Refining a nanobody against a PIN domain nuclease

The binder covers a patch of the target where helices present a cluster of hydrophobic side chains, bordered by polar loops and scattered charges. The target is the PIN domain nuclease of a toxin-antitoxin system from Bacteroidota, and the binder is a 121-residue nanobody. All structures here are computed models, so every effect on binding is a prediction and not a measurement.

Target sequence: MNLLLDTHIIIWFITNDDKLSKKIKDLIEDSKNKCFVSIASYWELSIKYTLGRLNLNSTIEEIFSIIEKSGFDILPITLNHIIQLSKLEHSHNDPFDRLMISQSIIEKLYMVSNDNYFPAYKIQLINK

Starting nanobody: QVQLVESGGGSVQAGGSLRLSCAASGYKLSDYSTAWFRQAPGKGDERVAVIYSSRGSTNYADSVKGRFTISQDNAKNTVYLQMNSLKPEDTALYYCASIRLGEGDQIYLNWGQGTQVTVSS

Predicted structure:
């Protein structure tokens, strides 16, 4: 499967947080699956860091380095992703979630997220 | 005082073995995930092995699978990297990092300074 990981899933994975279920952890670790990280997740983390909502005893560059070195491919944003964003039938407040949903639709990826709003979209969702 | 210190590096002939240690003080490695990285001259960093503290599960880079083994001793608060069948391309500065998510979206990340491994042909 080709997977798109949301920002929380990435952080829970690299930190081995108990909020990440064994099911999802095993899915990410399976070498048959290709895991993507949207560049939008890096942007979201940068904003949280700047606003004091993500606290580090290190640098943001070091966290980005660990994410990249975990074997995840960066998924860039394209114009087609932005066009798809304008066509989403549902709305919620998180612009990063909405962009990643649009990317999963255009790129035909399995979206991996525990977010409560994602089930409302007609996407291939892996959760819990 | 929080520290993460590597040891066990050195020079070895190709085909030889070394065991690296990554010892923590001031915190429990059992609360963290620990990875070994290496940086060869003129190259970017490569994650060679990871141990996930909650279940002791492991992951390896394809370049070292079957040759390297990561393990953890919680009583000694130390993570080990057993390196067998060493090759000249394994020559690098080896360093460990430990990472944990705390409450309130706090990330704790600690780095060691590294230990040099040199493999001669």
């Amino acid at each position: 499967m080709n997977l798109l990981l949301d920002t929380h899933i990435i952080i829970w994975f690299i930190t081995n947080d108990d909020k990440l279920s064994k099911k999802i952890k095993d899915l990410i670790e399976d070498s048959k699956n290709k895991c993507f990280v949207s560049i939008a997740s890096y942007w979201e983390l940068s904003i949280k860091y700047t606003l004091g909502r993500l606290n580090l005893n290190s640098t943001i560059e070091e966290i980005f380095s660990i994410i990249e070195k975990s074997g995840f491919d960066i998924l860039p944003i394209t114009l087609n992703h932005i066009i798809q964003l304008s066509k989403l039938e549902h709305s919620h407040n998180d612009p990063f979630d909405r962009l990643m949903i649009s990317q999963s639709i255009i790129e035909k990826l399995y979206m991996v997220s525990n977010d409560n709003y994602f089930p409302a979209y007609k996407i291939q969702l892996i959760n819990k | 005082q929080v520290q993460l210190v590597e040891s066990g590096g050195g020079s070895v002939q190709a085909g030889g073995s070394l065991r690296l240690s990554c010892a923590a003080s001031g915190y429990k490695l059992s609360d963290y995930s620990t990875a070994w990285f290496r940086q060869a001259p003129g190259k970017g960093d490569e994650r060679v092995a990871v141990i996930y503290s909650s279940r002791g599960s492991t992951n390896y880079a394809d370049s070292v699978k079957g040759r390297f083994t990561i393990s953890q001793d919680n009583a000694k608060n130390t993570v080990y990297l057993q390196m067998n069948s060493l090759k000249p391309e394994d020559t690098a500065l080896y360093y460990c990092a430990s990472i944990r998510l705390g409450e309130g979206d706090q990330i704790y990340l600690n780095w060691g300074q590294g230990t040099q491994v040199t493999v001669s042909s």

Residues are numbered sequentially along each chain, without an antibody numbering scheme. In the starting model, the nanobody's CDR3 loop lies across target residues I11, I14, T15, L54, L56, I63 and I66 and makes backbone hydrogen bonds to the target loop carrying N55 and N57. CDR2 reaches the target's N16 and K25, while framework residues rest against its I66 and K69. Each variant changes one nanobody residue in the parent, meaning the best design so far, and is compared with that parent.

The first variant is D105Y in CDR3, where the aspartate shares a main-chain hydrogen bond with the target's N55. Predicted binding is much weaker, and the parent is kept. The model cannot place this variant on the target with confidence, so there are no reliable new contacts to examine. Tyrosine could in principle make the same backbone bond, and the cause of the loss is unclear.

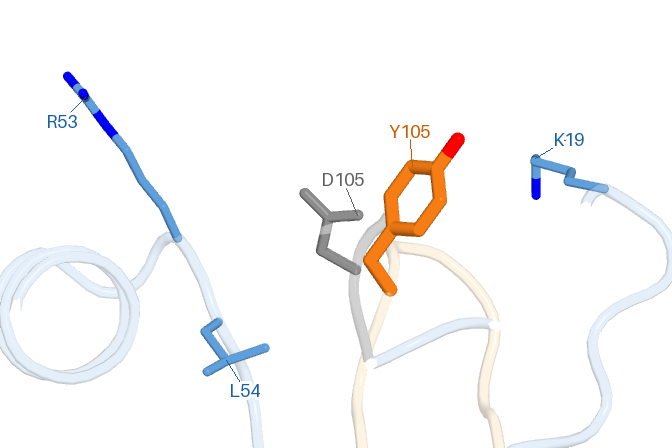
D105Y overlaid on the parent's pose near target K19, R53 and L54, with the old side chain in gray, the new one in orange and target residues in blue. Only one of the repeated predictions is pictured each time, with dashes for its possible hydrogen bonds; the text goes by what most predictions agree on, which may be fewer bonds.

L109K changes a CDR3 leucine that packs against the target's E62 and I63 and hydrogen bonds to its N57 through the backbone. Predicted affinity decreases sharply, and the change is discarded. No dependable binding geometry emerges. Although lysine might seem a good partner for E62, it probably brings a charge into a place where a nonpolar side chain is needed to cover I63.

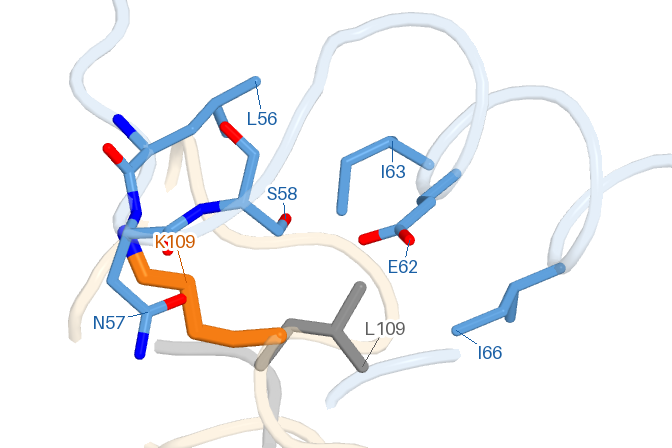
L109K overlaid on the parent's pose, with target L56, N57, S58, E62, I63 and I66.

D105W returns to the aspartate whose backbone pairs with the target's N55. Predicted affinity increases, and this variant becomes the parent. The backbone bond survives, and the tryptophan now lies against the target's H8, I11 and L54, which likely extends the buried hydrophobic surface. Since tyrosine fares so differently, an aromatic ring alone is not enough. The shape of the larger indole may matter, or tyrosine's hydroxyl may be poorly accommodated.

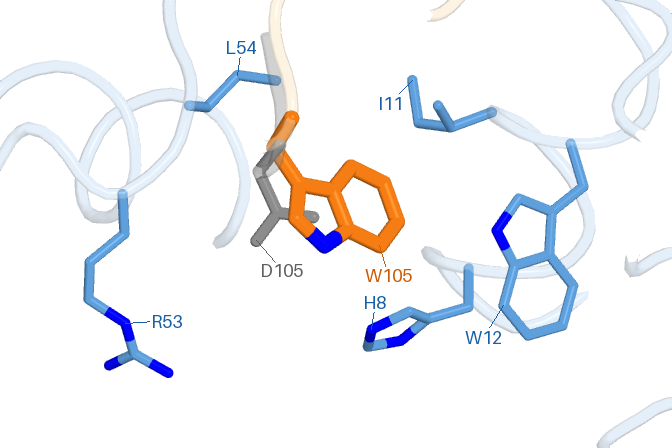
D105W with target H8, I11, W12, R53 and L54.

L109H puts histidine in place of the leucine that covers the target's E62 and I63. By the model, this variant is far less likely to bind, and leucine stays. Its position on the target is again uncertain. Histidine and lysine differ greatly in shape but are both more polar than leucine, which suggests that this site depends on hydrophobic packing.

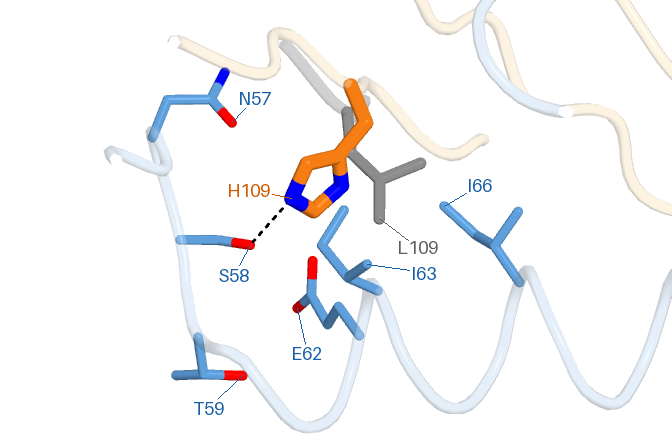
L109H with target N57, S58, T59, E62, I63 and I66.

L101E alters another CDR3 leucine, one that touches the target's I11, T15 and D17. Predicted binding weakens greatly, so the parent stands. The modeled complex is too uncertain to show what glutamate touches. A carboxylate here would plausibly pay twice, by shedding water next to I11 and by approaching the negative charge of D17.

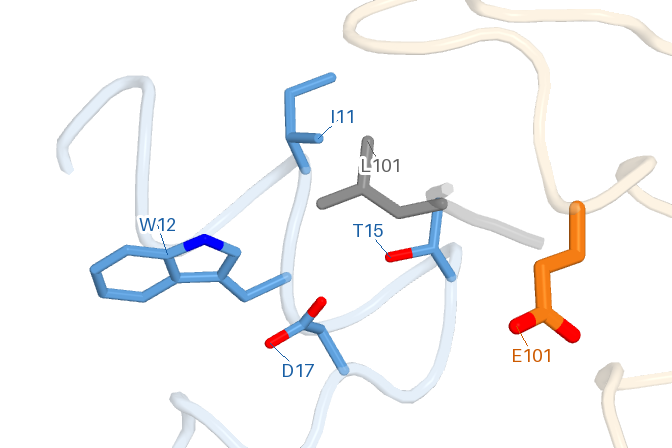
L101E overlaid on the parent's pose, with target I11, W12, T15 and D17.

R100K exchanges one positive residue for another at a CDR3 position that only grazes the target's T15. Predicted affinity is essentially unchanged, and arginine is retained. Lysine makes the same marginal contact. This side chain appears to contribute little to the interface, even though the residues on either side of it both pack against the target.

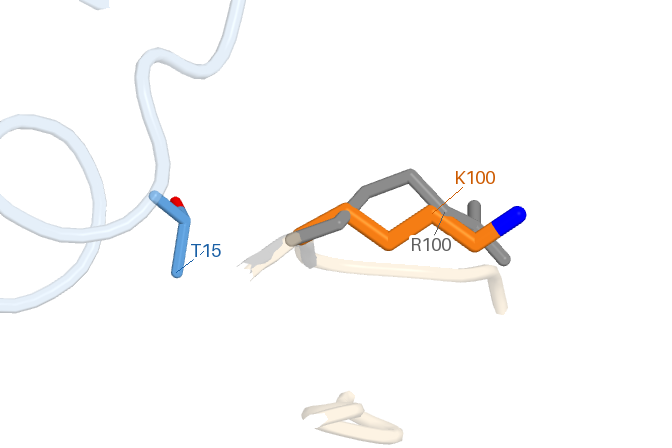
R100K with target T15.

R55P, in CDR2, replaces an arginine that sits near the like charge of the target's K25. The variant is about as likely to bind as the parent, by the model, and is not carried forward. Proline has no persistent contact with the target. Any repulsion it relieves may be small at an exposed site, or may be offset by the constraint proline places on the loop.

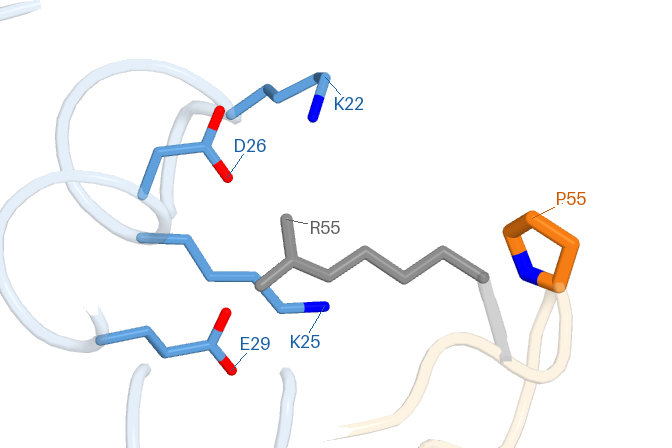
R55P with target K22, K25, D26 and E29.

G104L adds a side chain to a CDR3 glycine whose backbone, in the current parent, hydrogen bonds to the target's N55. Predicted affinity decreases, and glycine stays. Leucine keeps that bond and adds no packing, so the contacts do not explain the loss. One possibility is that the loop needs a backbone conformation that glycine adopts more easily.

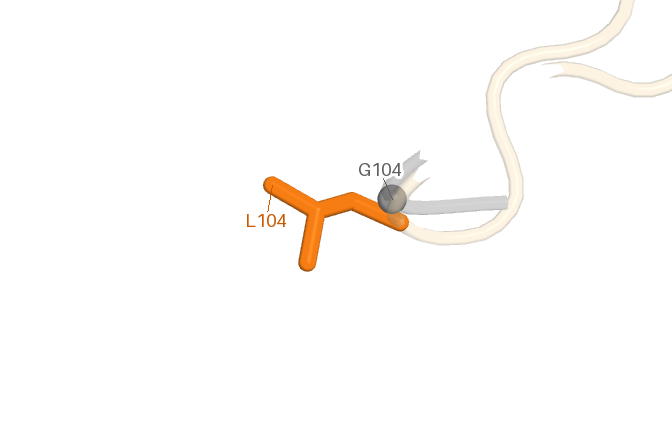
G104L, with no target residue close enough to be drawn.

Y108D replaces a CDR3 tyrosine that rests against the target's N57. Predicted binding is stronger, and the change joins D105W in the parent. Aspartate also rests against N57. Elsewhere, the nanobody's W111 gains contact with the target's K69, while its Q106 loses a hydrogen bond to the backbone of the target's N55. These shifts offer no clear explanation, although a small polar residue may suit this polar edge better than a bulky ring does.

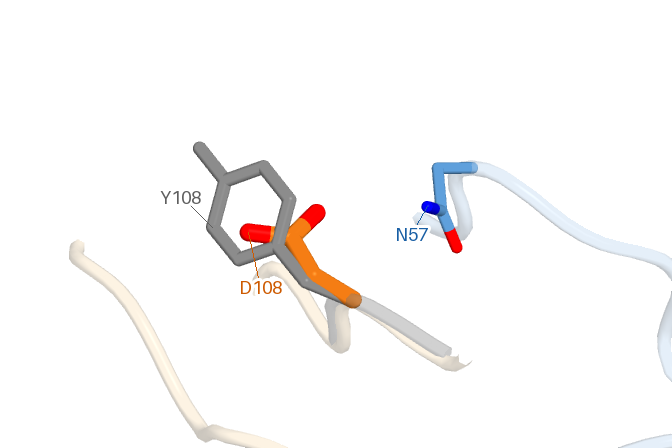
Y108D with target N57.

S33V changes a CDR1 serine that hydrogen bonds to the target's N16. By the model, the variant is more likely to bind, and it becomes the parent. Valine gives up the hydrogen bond and packs against the target's T15 and N16, while the nanobody's R47 loses contact with the target's F13. The inference is that a snug nonpolar fit is worth more here than a hydrogen bond that water could equally supply.

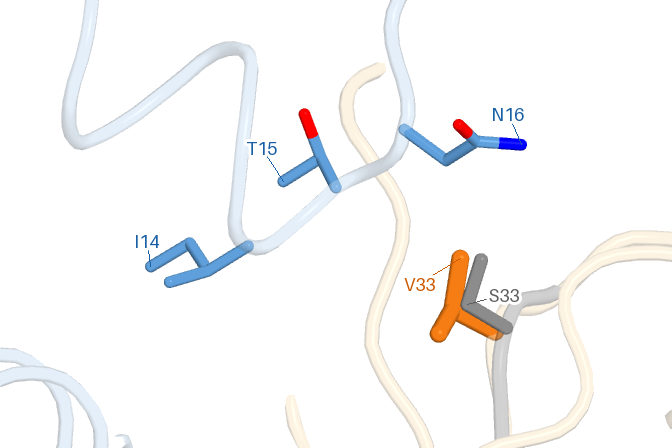
S33V with target I14, T15 and N16.

Y52F removes the hydroxyl from a CDR2 tyrosine that packs against the target's N16 and K25 and, in this parent, hydrogen bonds to its E29. Predicted binding is weaker, and the change is dropped. Phenylalanine touches only N16. The hydrogen bond from the nanobody's D62 to the target's S31 also disappears, as does the contact between its W111 and the target's K69. A side chain that cannot hydrogen bond seems poorly matched to these polar surroundings.

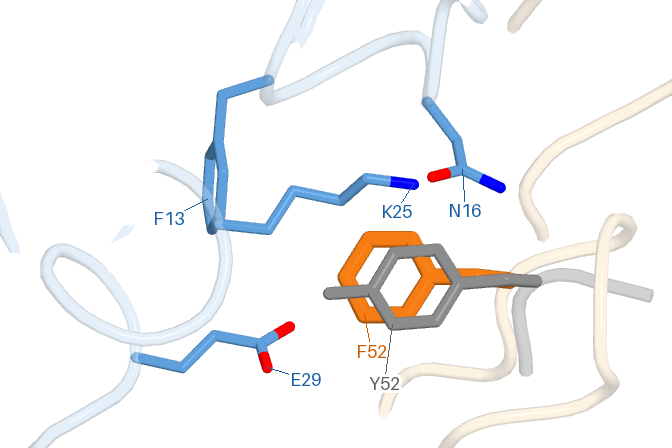
Y52F with target F13, N16, K25 and E29.

G104T tries a smaller, polar substitute for the glycine whose backbone binds the target's N55. Predicted affinity decreases, leaving the parent in place. Threonine preserves the backbone bond, just as leucine does. That two such different side chains lose ground with the same contact supports the idea that glycine is valuable for the shape it allows the loop to take.

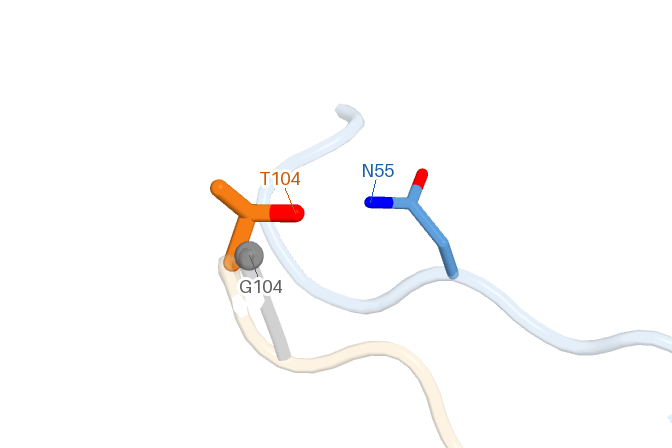
G104T with target N55.

V33T swaps a methyl group for a hydroxyl on the valine that lies against the target's T15 and N16. The model finds this variant less likely to bind, and valine is kept. Threonine only brushes those residues despite its similar size and branching. Both serine and threonine fall short of valine, so nonpolar character is probably what this position rewards.

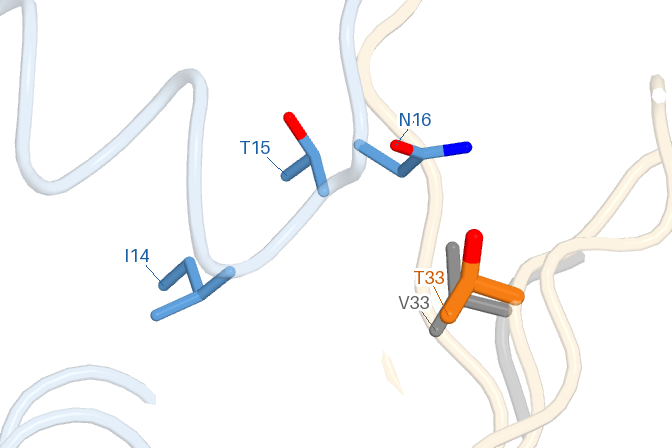
V33T with target I14, T15 and N16.

Y52Q puts a flexible amide in place of the tyrosine that reaches the target's N16, K25 and E29. Predicted affinity stays about level, and the parent is unchanged. Glutamine lets go of K25 and E29 but both touches and hydrogen bonds to N16, and the nanobody's R55 gains a hydrogen bond to the backbone of that same residue. The new bonds appear to compensate for the old contacts, which implies that the ring is dispensable.

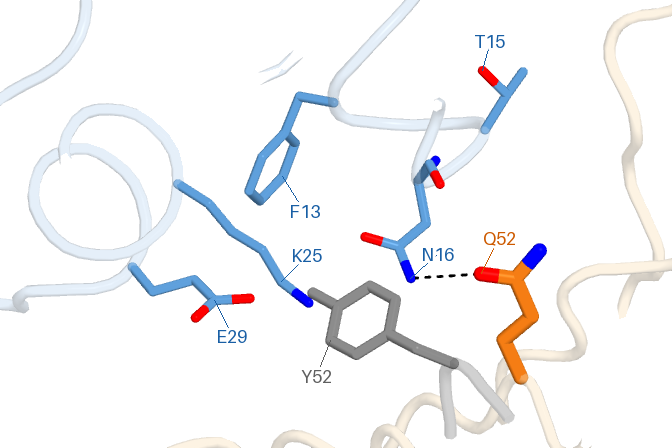
Y52Q with target F13, T15, N16, K25 and E29.

Y52D replaces the same tyrosine, with its contacts to the target's N16, K25 and E29, by a short acidic residue. Predicted affinity increases, and the change is adopted. Aspartate packs against N16 and hydrogen bonds to it. The nanobody's R47 regains the target's F13, while its V33 loses touch with the target's T15. Glutamine makes the same kinds of contact with N16 without a gain, so aspartate's advantage may come from its charge or from having less flexibility to lose on binding.

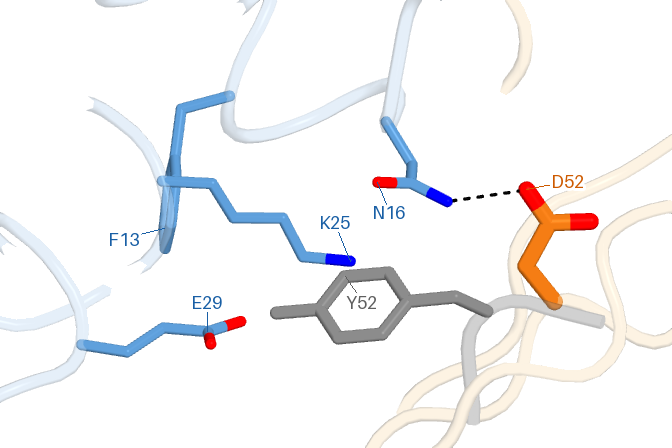
Y52D with target F13, N16, K25 and E29.

D108L places a hydrophobic side chain where aspartate meets the target's N57. Predicted binding is weaker, and aspartate remains. Leucine touches N57 too, so the contacts again fail to distinguish the alternatives. Aspartate outperforms both tyrosine and leucine in their respective comparisons, consistent with a partly exposed site that prefers a small, well-solvated group.

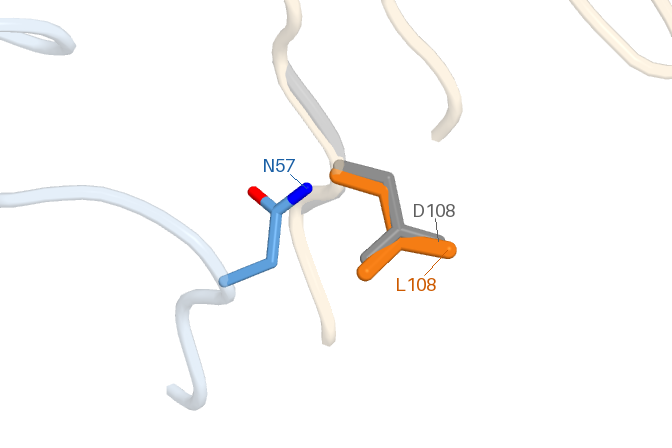
D108L with target N57.

The best design overall carries S33V/Y52D/D105W/Y108D. Its predicted binding is much stronger than that of the starting nanobody, and its interface is modeled with confidence.

Final nanobody: QVQLVESGGGSVQAGGSLRLSCAASGYKLSDYVTAWFRQAPGKGDERVAVIDSSRGSTNYADSVKGRFTISQDNAKNTVYLQMNSLKPEDTALYYCASIRLGEGWQIDLNWGQGTQVTVSS

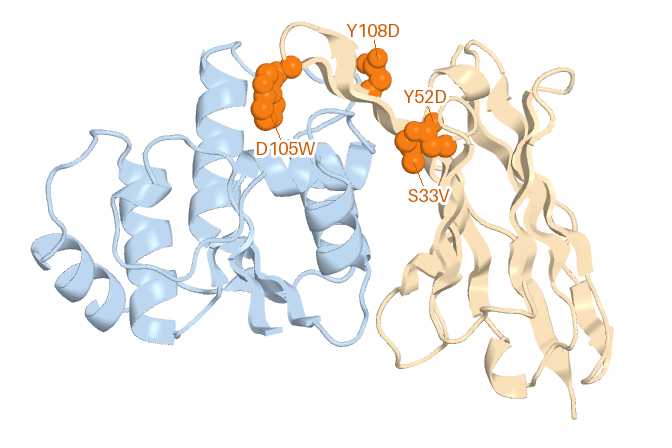
The whole final complex, with the target in pale blue, the nanobody in pale orange and the side chains that differ from the start as orange spheres.

For this target, the predictions favor a hydrophobic CDR3 held by backbone hydrogen bonds to the target's N55 and N57. The nanobody's L101 and L109 cover target residues I11 and I63, respectively, and its W105 extends the contact to the target's H8 and L54. Its I99 and I107, never varied here, lie on the same hydrophobic patch, and framework residues F37, D45, Y95 and W111 gather around the target's K69. At the polar margins, the predictions favor a small nonpolar valine at nanobody position 33 and a hydrogen-bonding aspartate at 52, both against the target's N16, together with aspartate at 108 beside the target's N57. Glycine is preferred at 104, while 55 and 100 tolerate the changes tried. The predictions argue against charged or polar replacements for the two leucines, tyrosine at 105, added bulk at 104, a hydroxyl at 33, phenylalanine at 52 and large hydrophobic side chains at 108.